# Reshaping a minibinder against MsrA

The target is peptide methionine sulfoxide reductase MsrA.

Target sequence: MPEEIATLAGGCFWCTEAAFKLLRGVLEVVPGYAGGHVPHPTYEEVCTGTTGHREAVQVRFDPGVLPYADLLRYFFAVHDPTSEDRQGPDVGPQYSPAIFYHSEEQKRVAEAVMRELAPLYPKPIATKLLPFTTFYPAEAYHRDYFARHPEAPYCRFVIAPKLEKARKAFKSLLRP

Starting binder: QDYDIDGMTRKEVIELIKELIESGNWEELEEVAEALFQNPKFAGYFRKVDFILSKRKDGEFDPEKFYKLFQ

All structures and binding outcomes here are computed predictions, untested by experiment.

## Helix 3 beside the target's Tyr141

Q: Binder Ser54 rests against target Tyr141, while Lys55 has no stable partner. What comes of swapping serine 54 to threonine and lysine 55 to arginine?

A: Computed binding goes up sharply, and this candidate becomes the parent sequence, the base for further swaps unless something beats it. Thr54 hydrogen-bonds to target Tyr145 and touches His149, while Arg55 meets Tyr141. Binder Asp50 trades its hydrogen bond to Tyr145 for one to the target's Tyr154 backbone. The helix may sit better, though neither swap can be credited alone.

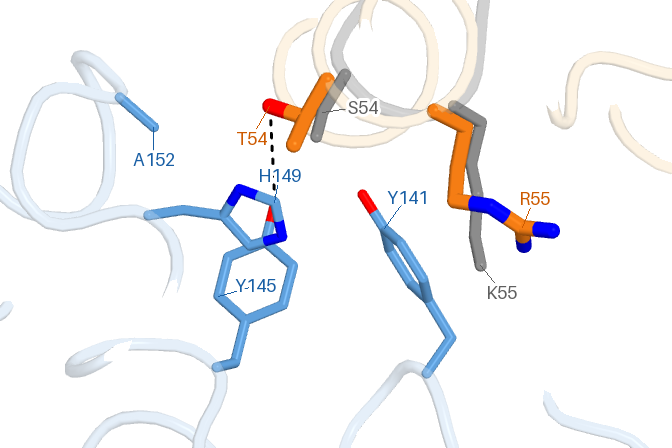
Serine 54 to threonine and lysine 55 to arginine, with old side chains (gray) overlaid on the new pose (orange) near target Tyr141, Tyr145 and His149 (blue). Dashes in these pictures mark polar contacts in a single prediction; the discussion ignores those that don't recur across predictions.

## The flanks of the interface

Q: Binder Phe37 lies against target Phe157 and Val158, and Asp58 grazes His149. How do phenylalanine 37 to serine and aspartate 58 to arginine fare?

A: The candidate is predicted to bind far more weakly. The binder shifts, Ser37 meets target Pro153, and Arg58 finds no lasting contact. Losing the ring's hydrophobic contacts is a plausible cause.

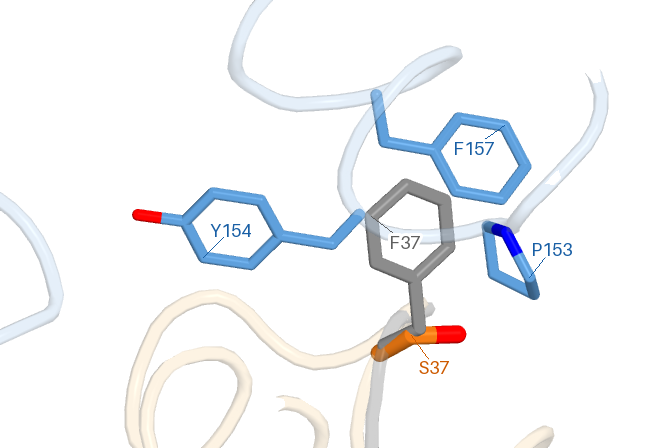
Phenylalanine 37 to serine near target Pro153 and Phe157, with the old binder overlaid on the new pose.

Q: Binder Lys65 touches target Glu44. What about lysine 65 to arginine?

A: This swap is expected to hurt badly. Arg65 keeps the contact and adds a salt bridge to Glu44, so its contacts do not explain the drop.

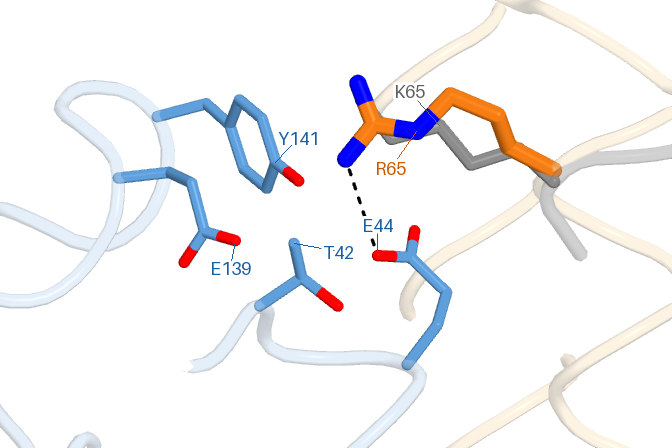
Lysine 65 to arginine beside target Glu44.

## The middle of helix 3

Q: Binder Asp50 sits against target Pro153 and Tyr154, hydrogen-bonding to the latter's backbone. What does aspartate 50 to methionine do?

A: Computed binding goes down steeply, and the binder cannot be placed reliably. Methionine is probably a poor substitute for a short carboxylate that accepts a backbone hydrogen bond.

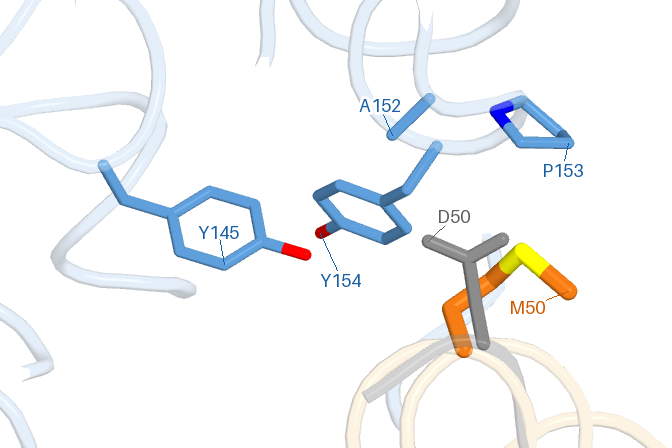
Aspartate 50 to methionine near target Pro153 and Tyr154.

Q: Binder Arg47 contacts target Cys12, Trp14, Tyr43 and Tyr154, with a salt bridge to Glu55 and a hydrogen bond to Tyr95. Binder Thr54 meets Tyr145 and His149. What follows from arginine 47 to lysine with threonine 54 to serine?

A: The pair is computed to be strongly unfavorable. Ser54 retains threonine's contacts. Lys47 keeps the salt bridge and touches target Asp90, but loses the Tyr95 hydrogen bond and the Tyr43 contact, suggesting that positive charge alone is insufficient.

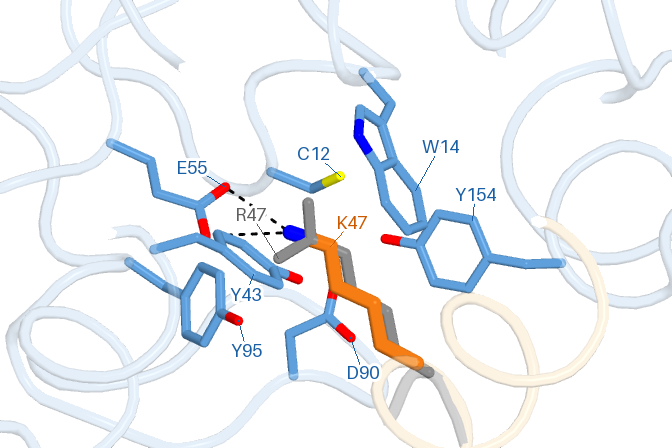
Arginine 47 to lysine among target Trp14, Glu55 and Tyr95.

Q: Binder Arg47 pairs with target Glu55, and Asp50 with the Tyr154 backbone. How about arginine 47 to phenylalanine plus aspartate 50 to tryptophan?

A: Predicted binding is much weaker, with no trustworthy arrangement of the complex. The bulky rings likely cannot reproduce those polar interactions.

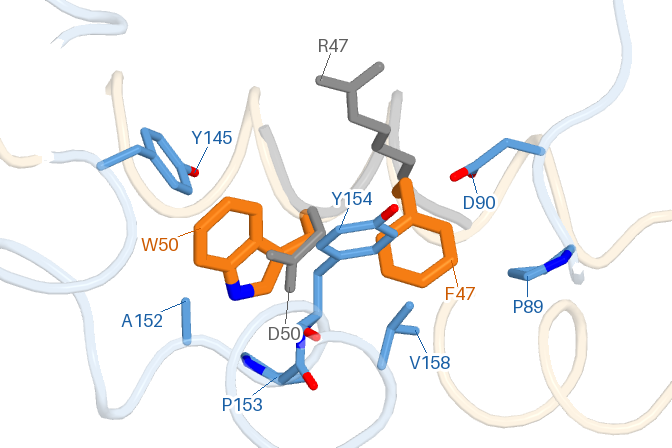
Arginine 47 to phenylalanine and aspartate 50 to tryptophan, overlaid on the earlier pose near target Asp90 and Tyr154.

Q: Binder Arg47 combines polar bonds with packing against target Trp14 and its neighbors. What does arginine 47 to leucine do alone?

A: It is expected to hurt greatly. Leu47 still reaches target Cys12, Trp14 and Tyr154, but the bonds to Glu55 and Tyr95 vanish. Hydrophobic packing seems to satisfy only part of this pocket.

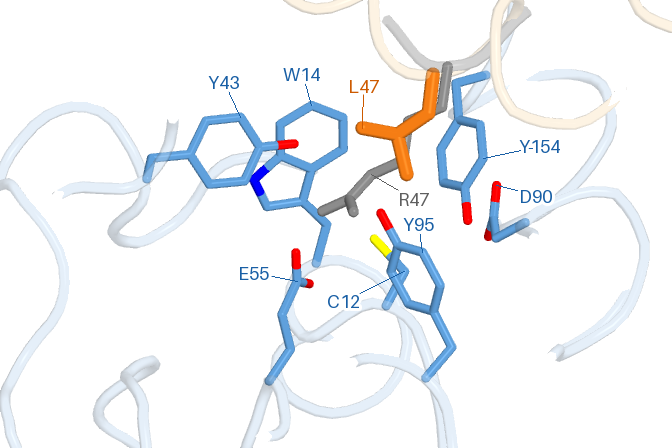
Arginine 47 to leucine among target Cys12, Trp14 and Glu55.

Q: And arginine 47 to glutamate, which reverses the binder's charge facing target Glu55?

A: Computed binding falls a long way. Glu47 hydrogen-bonds to target Tyr43 and Tyr95 but lies near the negative Glu55 and Asp90. Repulsion and the lost salt bridge probably outweigh those bonds.

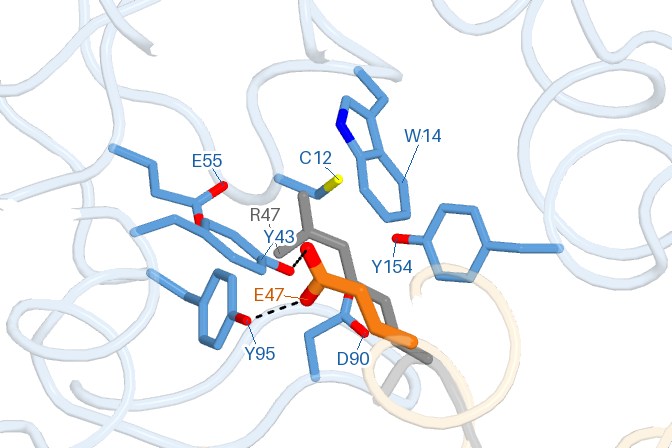
Arginine 47 to glutamate near target Glu55, Asp90 and Tyr95.

Q: Binder Phe46 and Asp50 both lean on target Pro153 and Tyr154. What happens with phenylalanine 46 to leucine and aspartate 50 to leucine?

A: This candidate is predicted to bind much more weakly, and its placement is uncertain. As with methionine, losing aspartate's hydrogen bond may matter, though the missing ring could contribute.

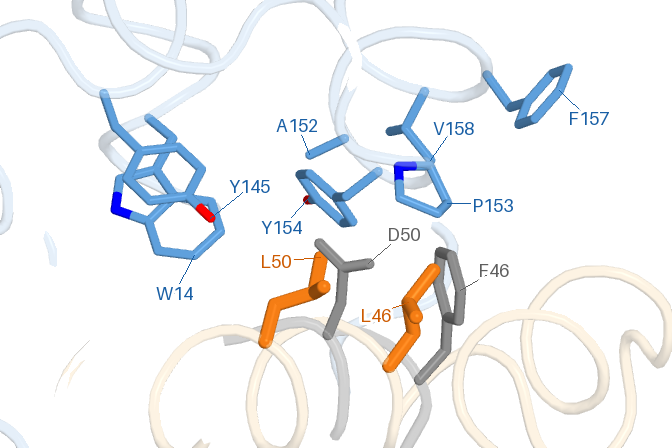
Phenylalanine 46 to leucine and aspartate 50 to leucine near target Pro153 and Tyr154.

## The target's aromatic surface

Q: Binder Thr54 hydrogen-bonds to target Tyr145, and Arg55 lies against Tyr141. What is the effect of threonine 54 to glycine with arginine 55 to leucine?

A: Computed binding goes down. Leu55 still touches Tyr141, and the Gly54 backbone hydrogen-bonds to target His149, but threonine's hold on Tyr145 is gone. Glycine's flexibility may also loosen the helix.

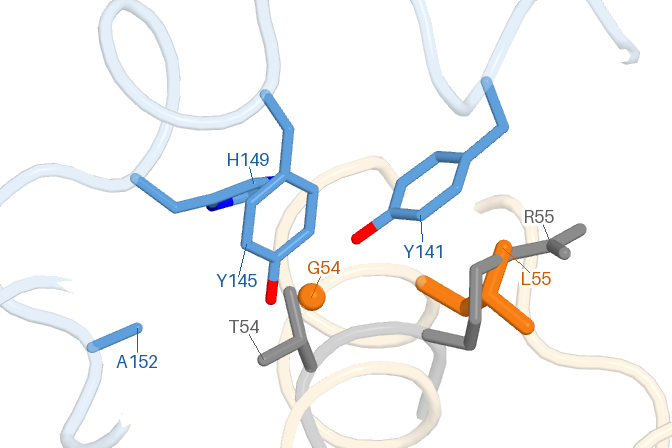
Threonine 54 to glycine and arginine 55 to leucine near target Tyr141, Tyr145 and His149.

Q: Binder Phe37 covers target Phe157 and Val158, while Arg55 meets Tyr141. How do phenylalanine 37 to serine and arginine 55 to serine compare?

A: Together they are computed to be highly unfavorable. Ser37 only brushes Phe157, and Ser55 hydrogen-bonds to Tyr141 through its backbone. Both small side chains give up packing, which likely accounts for the loss.

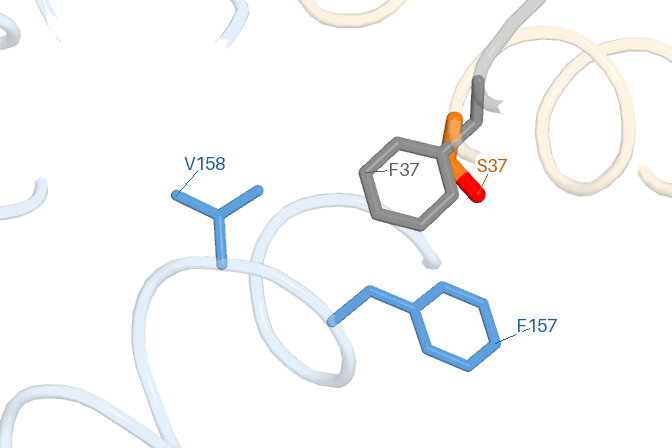
Phenylalanine 37 to serine beside target Phe157 and Val158.

Q: Binder Phe46 touches target Pro153 and Tyr154, and Phe51 nestles among Trp14, Tyr43, Tyr141, His142 and Tyr145. What about phenylalanine 46 to aspartate with phenylalanine 51 to serine?

A: Predicted binding drops heavily, leaving no dependable model of the complex. Small polar groups presumably cannot fill these largely aromatic sites, but each swap's share is unknown.

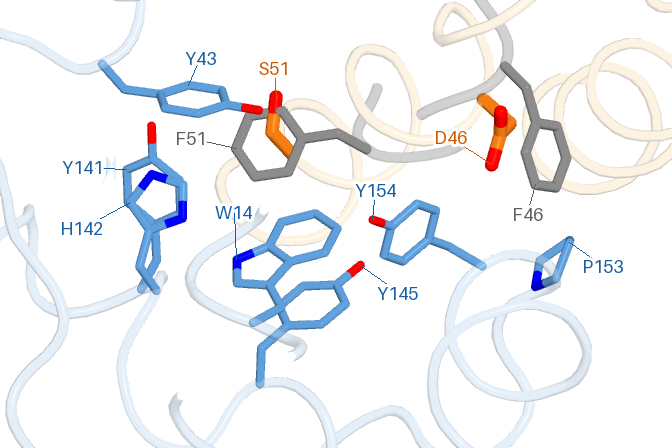
Phenylalanine 46 to aspartate and phenylalanine 51 to serine near target Trp14, Tyr141 and Tyr154.

## The target's loops and neighboring rings

Q: Binder Ala43 rests on target Pro89. What does alanine 43 to tyrosine bring?

A: The swap is expected to hurt considerably. The tyrosine still touches Pro89 and gains no other partner. The contacts leave the drop unexplained, although the ring may be too bulky beside this loop.

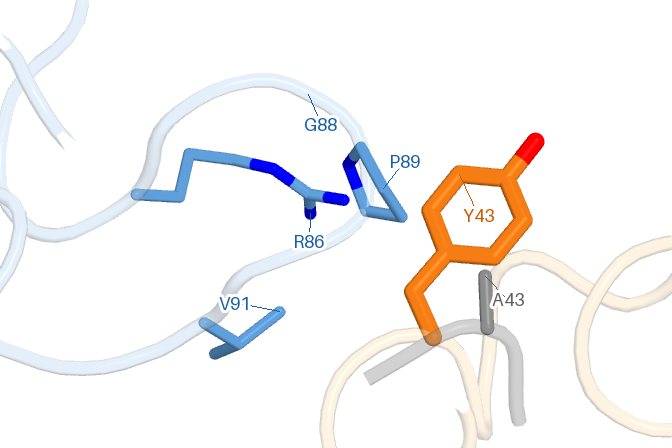
Alanine 43 to tyrosine near target Arg86 and Pro89.

Q: Binder Arg55 contacts target Tyr141, and Asp58 just reaches His149. How do arginine 55 to tyrosine and aspartate 58 to tyrosine turn out?

A: The candidate is predicted to bind far more weakly. Tyr55 keeps the Tyr141 contact and Tyr58 settles against His149, so the contacts offer no clear reason.

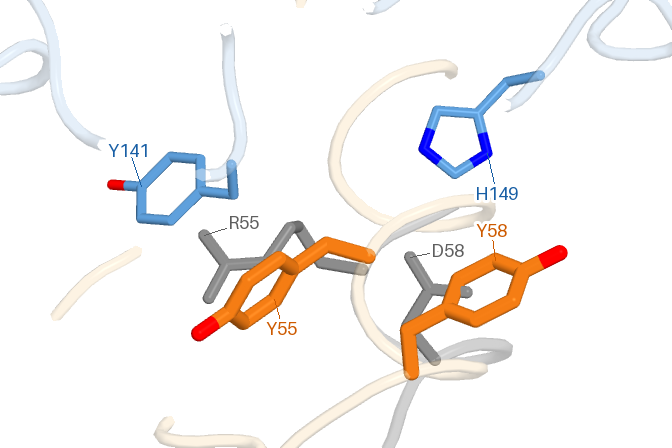
Arginine 55 to tyrosine and aspartate 58 to tyrosine beside target Tyr141 and His149.

Q: What happens with phenylalanine 37 to serine on its own, where the binder meets target Phe157 and Val158?

A: Computed binding goes down sharply. Ser37 makes no consistent contact with the target. This swap is enough for a large loss, probably because it uncovers a hydrophobic patch.

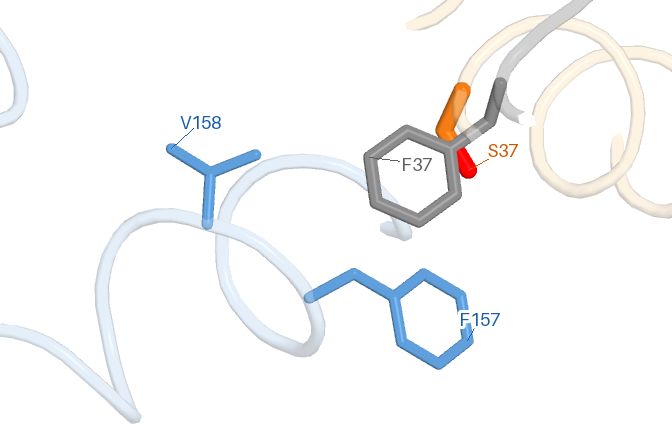
Phenylalanine 37 to serine opposite target Phe157 and Val158.

Q: Binder Phe51 sits among the rings around target Trp14, and Thr54 meets Tyr145 and His149. What comes of phenylalanine 51 to tryptophan with threonine 54 to tyrosine?

A: The combination is computed to be very unfavorable, and no convincing binding position emerges. Either larger side chain might crowd the site.

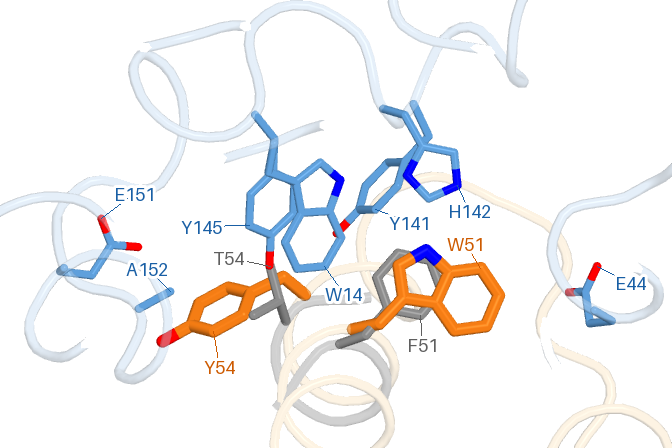
Phenylalanine 51 to tryptophan and threonine 54 to tyrosine near target Trp14, Tyr141 and Tyr145.

Q: With binder Ala43 against target Pro89, what does alanine 43 to serine do?

A: This candidate is predicted to bind more tightly and becomes the parent sequence. Ser43 keeps the packing and adds a hydrogen bond to the Pro89 backbone. Unlike tyrosine, serine seems short enough to put its hydroxyl where the loop can use it.

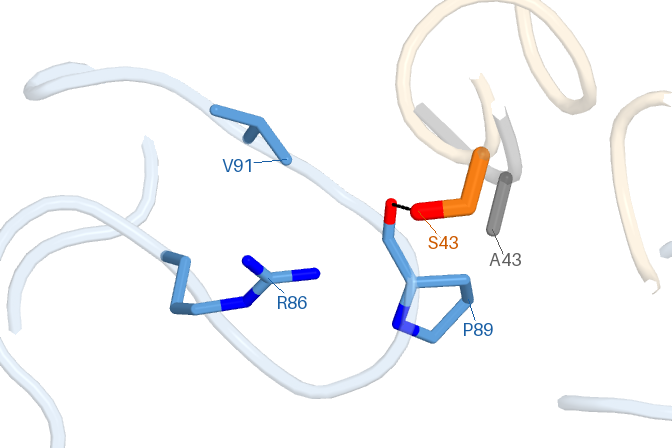
Alanine 43 to serine near target Arg86 and Pro89.

## The whole interface

The best design carries alanine 43 to serine, serine 54 to threonine and lysine 55 to arginine, and is predicted to bind far more tightly than the starting binder.

Final binder: QDYDIDGMTRKEVIELIKELIESGNWEELEEVAEALFQNPKFSGYFRKVDFILTRRKDGEFDPEKFYKLFQ

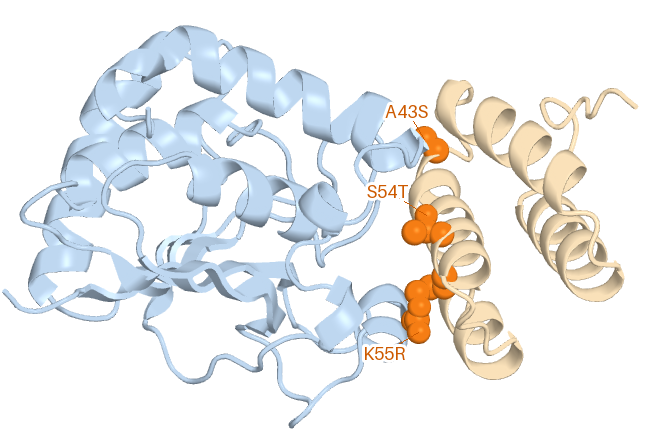
The final complex, with the target pale blue, the binder pale orange and the changed side chains as orange spheres.

The predictions favor polar anchors on the binder's helix 3, surrounded by aromatic packing. Arg47 engages target Glu55 and Tyr95, while binder Asp50 and the small Ser43 hydrogen-bond to the target backbone at Tyr154 and Pro89. Binder Phe37 covers target Phe157 and Val158. Phenylalanines at binder positions 46 and 51 also appear to suit their sites, as do Thr54 and Arg55, though that evidence comes only from paired swaps.

The predictions argue against making binder position 47 hydrophobic or acidic, making 50 hydrophobic, shrinking 37 to a polar residue or placing a large ring at 43. They also favor keeping Lys65, where even an added salt bridge comes with weaker computed binding.